Scientist: The target is signal peptidase I from Oikeobacillus pervagus, possibly just one domain of it. Where does our nanobody sit?

Colleague: Along an exposed strand and the loops beside it. The structures and binding changes here all come from computation, with nothing measured at the bench.

Scientist: The target sequence is: MTPTIQNEQKIQVDKKYYQDTPVKRGDIVLFEKEGEDFDQHAKRVIGLPNEMLEFKDGTVYIDGEKLSKKYHFNHVEGEAIQLKKNEYFVIGDNALSSKDSRHFGPLQEEEILGKVIIEED

The starting nanobody, numbered sequentially rather than by an antibody scheme, is: QVQLQESGGGLVQAGGSLRLSCAASGSLEKLDILGWYRQAPGKLRELVAAINSDGDTKYADSVKGRFTISRDNAKNTVYLQMNSLKAEDTAVYYCNAKRFKDNILTIYWGQGTQVTVSS

What holds them together?

Colleague: The binder's N103, L105, I107 and W109, running through CDR3 into the framework, form backbone hydrogen bonds with target K15, V13, I11 and Q9. Binder I33, L47, A50 and K58 surround target F38. Each trial modifies the incumbent, the best design so far.

Scientist: Suppose someone swaps in I104K. Would that be an upgrade for binding?

Colleague: No, a predicted downgrade. This CDR3 isoleucine rests against target Q12 and D14, while the lysine variant has no reliable pose. Lysine could in principle pair with D14, but a nonpolar side chain may suit this spot better.

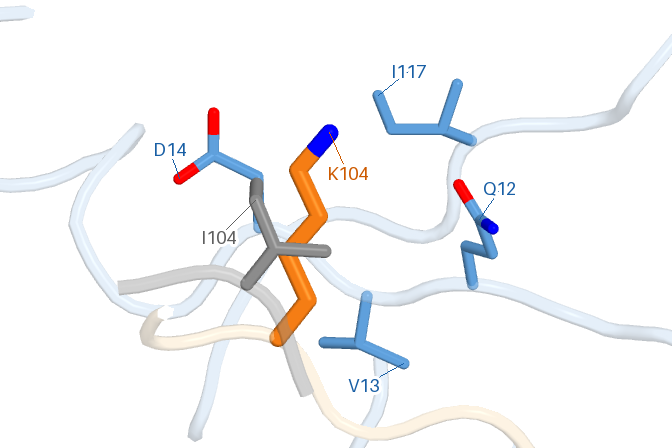
I104K near target Q12, V13 and D14, with the old side chain gray, the new one orange and target residues blue. Throughout, dashed lines are the polar contacts of just the one model drawn; a bond that most other predictions lack is treated as absent in the text.

Scientist: What's the effect of I33L/N103V/I107D/Y108D on binding?

Colleague: Negative, and strongly so in the prediction. The originals touch target F38, K15, K16, I11 and K10, and the variant cannot be placed confidently. Two aspartates, poor strand formers, may unsettle the pairing, but no swap is isolated.

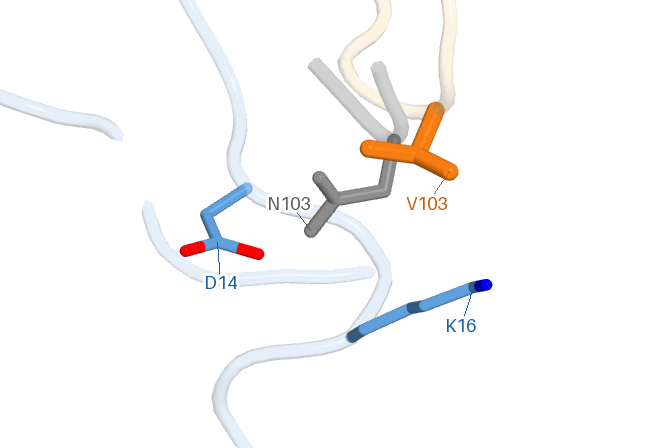
N103V near target D14 and K16, laid onto the earlier pose.

Scientist: What's the binding outcome of T106V?

Colleague: No meaningful shift is predicted. In CDR3, threonine touches target K10 and Q12, whereas valine touches E8 and K10. The pose moves, and binder N103 trades its backbone partner K15 for V13. The hydroxyl seems dispensable, and we keep the incumbent.

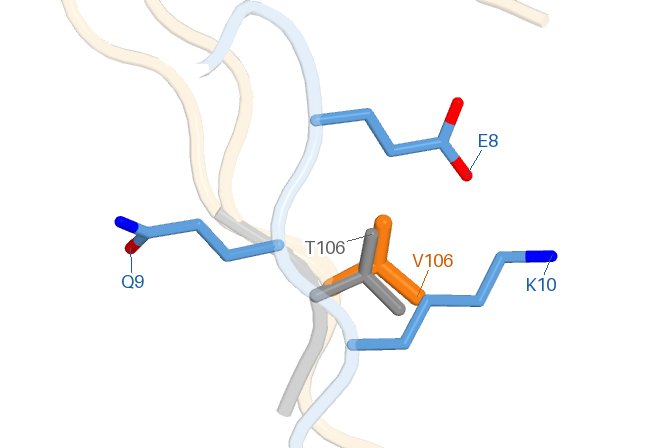
T106V near target E8, Q9 and K10, with the old binder laid onto the new pose.

Scientist: Does N103D/I104H/L105V/I107L strengthen binding?

Colleague: No, predicted binding gets weaker. All four CDR3 positions line the target strand, three through backbone bonds. Without a dependable pose for the variant, I can't assign blame.

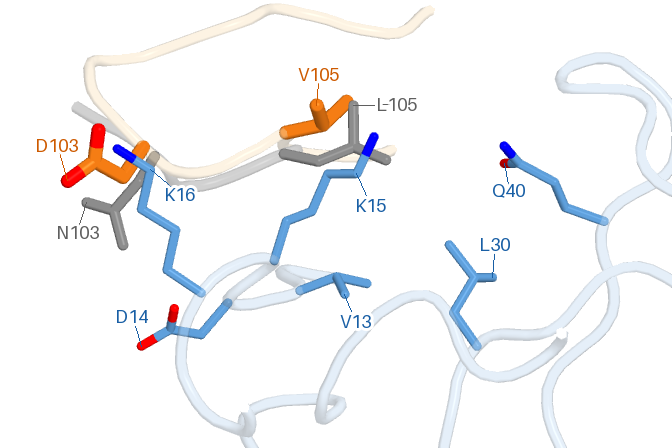
L105V and N103D near target V13, K15, K16 and L30, laid onto the earlier pose.

Scientist: Would N103Y/L105Y/T106G/I107M be an upgrade?

Colleague: No, a large predicted downgrade. The original residues follow the target from K10 to K16, and the new arrangement is uncertain. Glycine may make the pairing segment too flexible, though the other swaps could matter too.

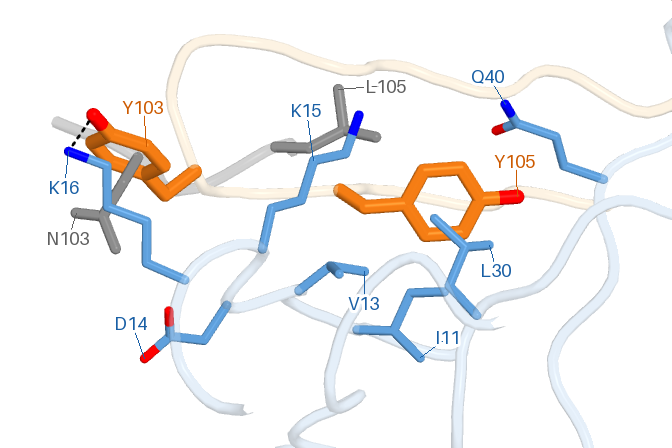
L105Y and N103Y near target V13, K15, K16 and L30.

Scientist: What's the effect of K58V/N103Q/L105I/Y108D?

Colleague: Negative, by the prediction. This alters both patches: binder K58 in CDR2 lies against target F38, and the others meet K10, V13, K15, K16 and L30. No trustworthy pose emerges to show which change costs most.

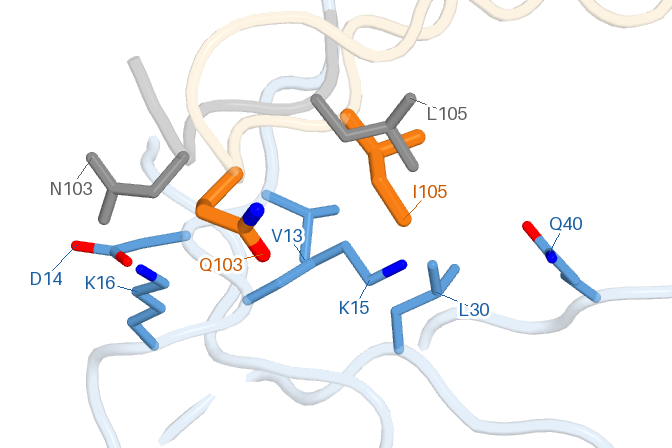
L105I and N103Q near target V13, K15, K16 and L30.

Scientist: What's the outcome of L105Y alone?

Colleague: No meaningful predicted shift. Leucine bonds to target V13 through its backbone and touches K15 and L30. Tyrosine keeps L30 and reaches Q40, but loses the other two. A ring apparently fits, though the incumbent stays.

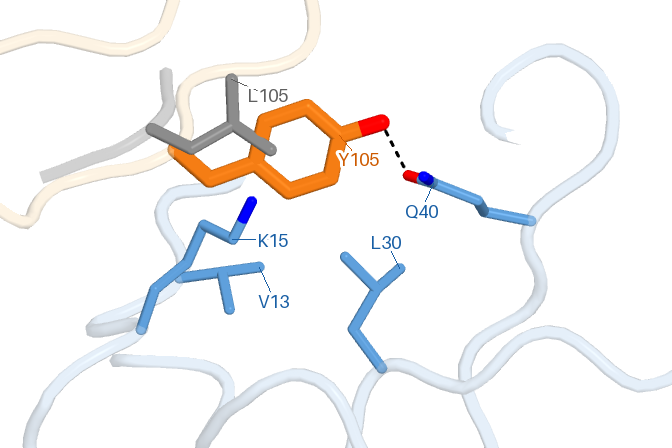
L105Y among target V13, K15, L30 and Q40.

Scientist: Does F100D strengthen binding?

Colleague: Yes, it greatly strengthens predicted binding. This CDR3 phenylalanine simply leans on target K15. Aspartate keeps that contact and adds a salt bridge, so complementing the lysine's charge is the likely benefit. Hydrogen bonds also appear from binder Q1, Y37 and K58 to target K10, D39 and the G35 backbone, respectively. The F100D design becomes the incumbent.

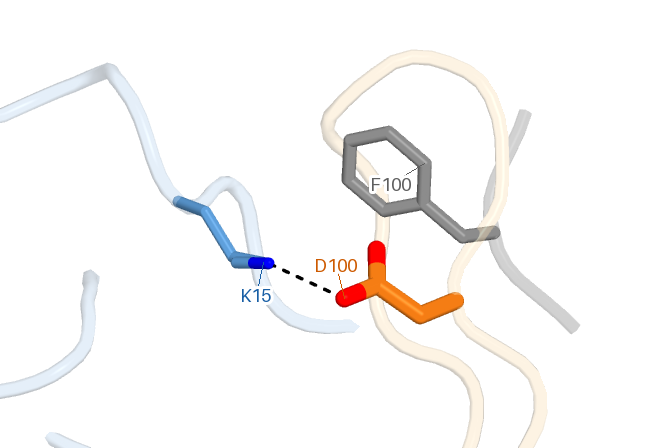
F100D beside target K15.

Scientist: Suppose we add N52I/D100Y/L105P/I107L. Is that an upgrade?

Colleague: No, a steep predicted downgrade, with no credible pose. Binder N52 touches target F38, and I107 pairs with I11. Tyrosine cannot keep the K15 salt bridge, and proline lacks the backbone NH that strand pairing at V13 would use. Either could hurt, but they aren't tested separately.

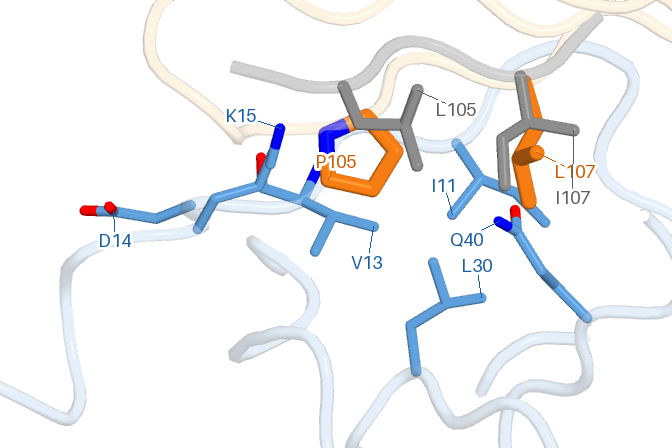
L105P and I107L near target I11, V13 and L30, laid onto the earlier pose.

Scientist: What's the effect of N52A?

Colleague: Neutral, as modelled. Alanine still touches target F38 from CDR2, suggesting the amide adds little. Binder Y37 loses its hydrogen bond to target D39 at no evident cost. The swap isn't kept.

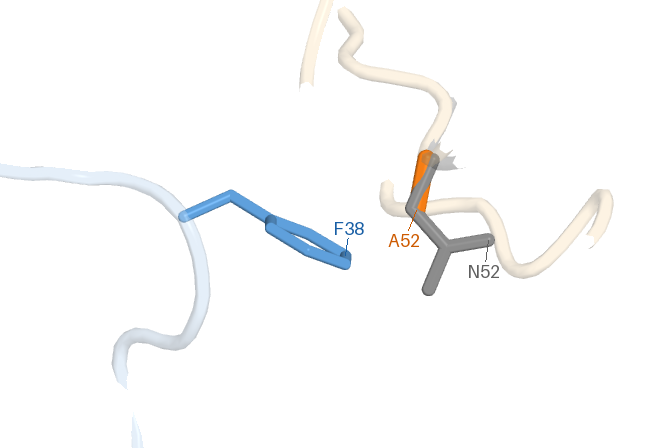
N52A beside target F38.

Scientist: What's the binding outcome of L105V?

Colleague: No real change is expected. Valine retains the target V13 backbone bond and K15 contact, and also touches L30. Elsewhere a few contacts go, including binder Y37's bond to the F38 backbone. A smaller hydrophobe seems tolerable here, but leucine stays.

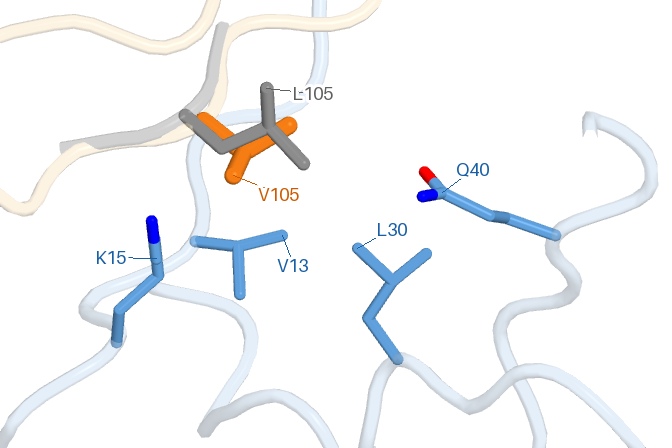
L105V among target V13, K15, L30 and Q40.

Scientist: Does T57S strengthen binding?

Colleague: No, predicted binding stays about the same. This CDR2 threonine only grazes target F38, and serine has no consistent contact, so the position looks peripheral. The incumbent stands.

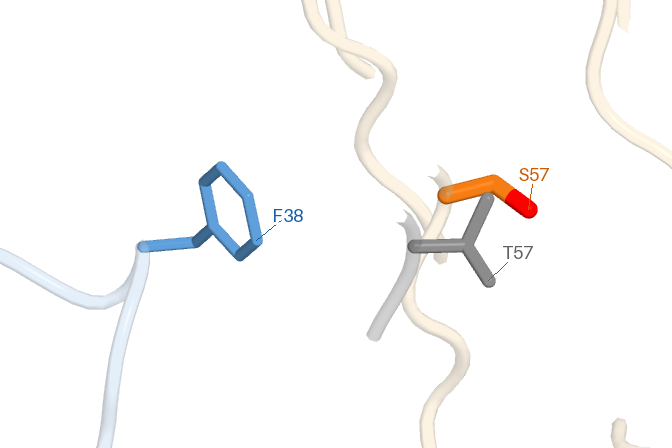
T57S near target F38.

Scientist: Would swapping in T57N/K58E/I107L/Y108F be an upgrade?

Colleague: No, a predicted downgrade. Binder L107 and F108 preserve their predecessors' contacts, and N57 sits clear of the target. E58 keeps target F38 but loses the G35 backbone bond and contact with E36 and D37, while binder W109 stops resting against Q9. Repulsion between glutamate and that acidic loop is plausible, though not isolated.

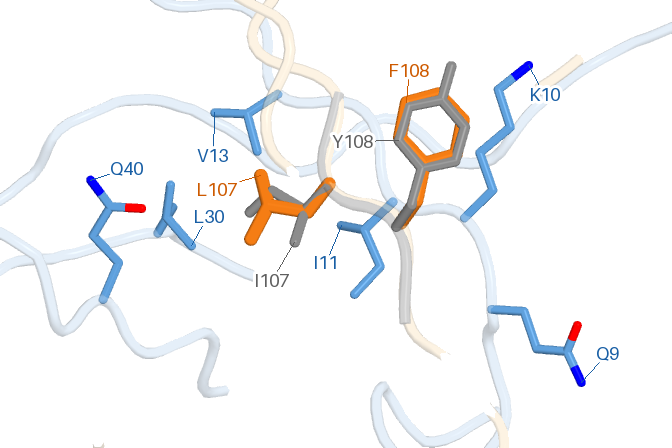
I107L and Y108F near target K10, I11 and L30.

Scientist: And the effect of K58R/K98R/L105F/T106I?

Colleague: Positive, in the prediction. Binder R58 bonds to the backbone of target E36 and D37, replacing lysine's bond to G35. In CDR3, R98 adds a hydrogen bond to Q40, which lysine only touched. F105 keeps its backbone bond and presses against V13, K15 and L30, while I106 touches K10 but gives up Q12. Arginine's extra donors and the broad ring may both help. All four enter the incumbent, sharing the credit.

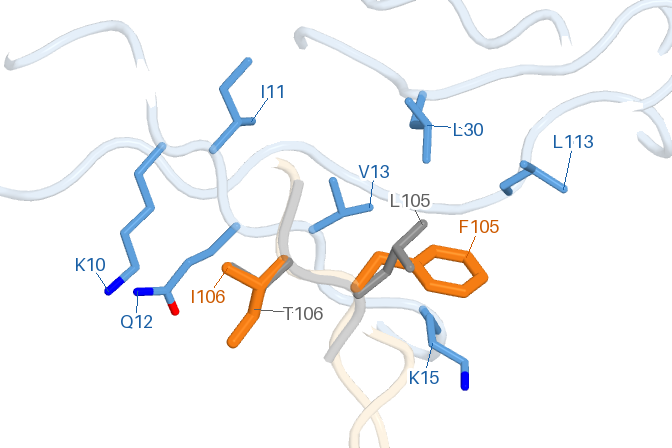
L105F and T106I near target K10, V13, K15 and L30.

Scientist: What's the binding outcome of the reversal, F105L?

Colleague: A large predicted reduction. Leucine touches the same target residues, V13, K15 and L30, so its own contacts don't explain the size. Elsewhere, despite some new contacts, binder Y37 and R58 lose bonds to the Q40 and E36 backbones. In this design, phenylalanine may help seat the wider interface.

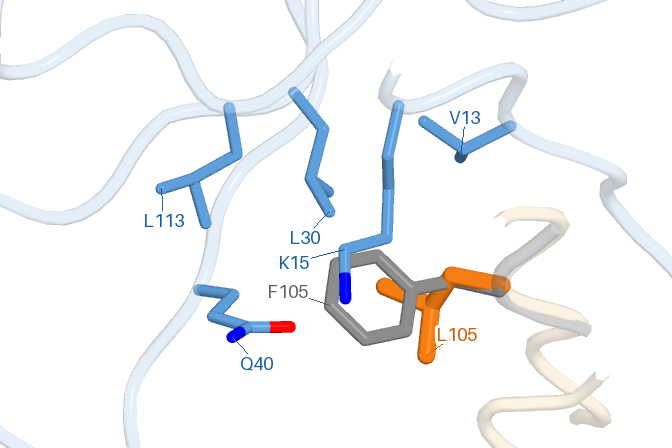
F105L among target V13, K15, L30 and Q40.

Scientist: Does F105M strengthen binding?

Colleague: No, computed binding gets weaker. Methionine keeps the backbone bond to target V13 and touches K15 and L30, but no longer packs against V13. Binder Y37 and R58 lose their bonds to the Q40, E36 and D37 backbones. A flexible chain seems a poor substitute for the ring, so F105 stays.

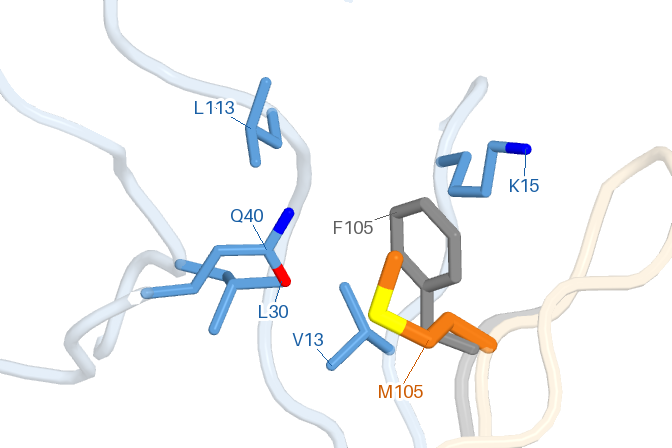
F105M among target V13, K15, L30 and Q40.

Scientist: Suppose someone swaps in I104F. An upgrade?

Colleague: No, more of a wash in the prediction. Phenylalanine adds target Q12 to isoleucine's V13 and D14 contacts without evident benefit. Considering the earlier lysine, staying nonpolar may matter more than size. Isoleucine remains.

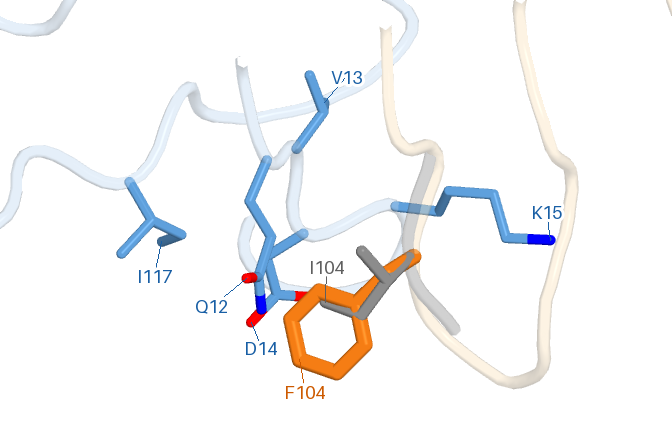
I104F near target Q12, V13 and D14.

Scientist: Which design comes out best overall?

Colleague: The one carrying K58R/K98R/F100D/L105F/T106I. Its predicted binding is far better than the start's, though the modelled interface is only moderately confident.

Its sequence is: QVQLQESGGGLVQAGGSLRLSCAASGSLEKLDILGWYRQAPGKLRELVAAINSDGDTRYADSVKGRFTISRDNAKNTVYLQMNSLKAEDTAVYYCNARRDKDNIFIIYWGQGTQVTVSS

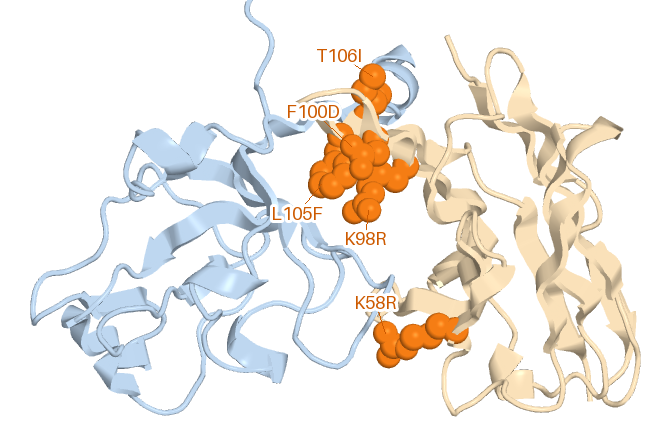
The final complex, with the target pale blue, the binder pale orange and side chains changed from the start as orange spheres.

Scientist: So what does this target want from a binder?

Colleague: The predictions favor backbone pairing from binder positions 103, 105, 107 and 109 along target K15, V13, I11 and Q9. The clearest side-chain preferences are aspartate at 100, facing target K15, and phenylalanine at 105, against V13 and L30. That ring matters in the final design, although leucine, valine and tyrosine look interchangeable in earlier ones.

They also favor a nonpolar residue at 104 and keeping the binder's cluster around target F38. Arginines at 58 and 98 suit the acidic loop and Q40, but their evidence, like that for I106, comes from a combined change. Positions 52 and 57 tolerate smaller side chains.

Avoid lysine at 104 and, in the final design, leucine or methionine at 105. More tentatively, avoid glutamate at 58, and proline, glycine or aspartate within the stretch from 105 to 108.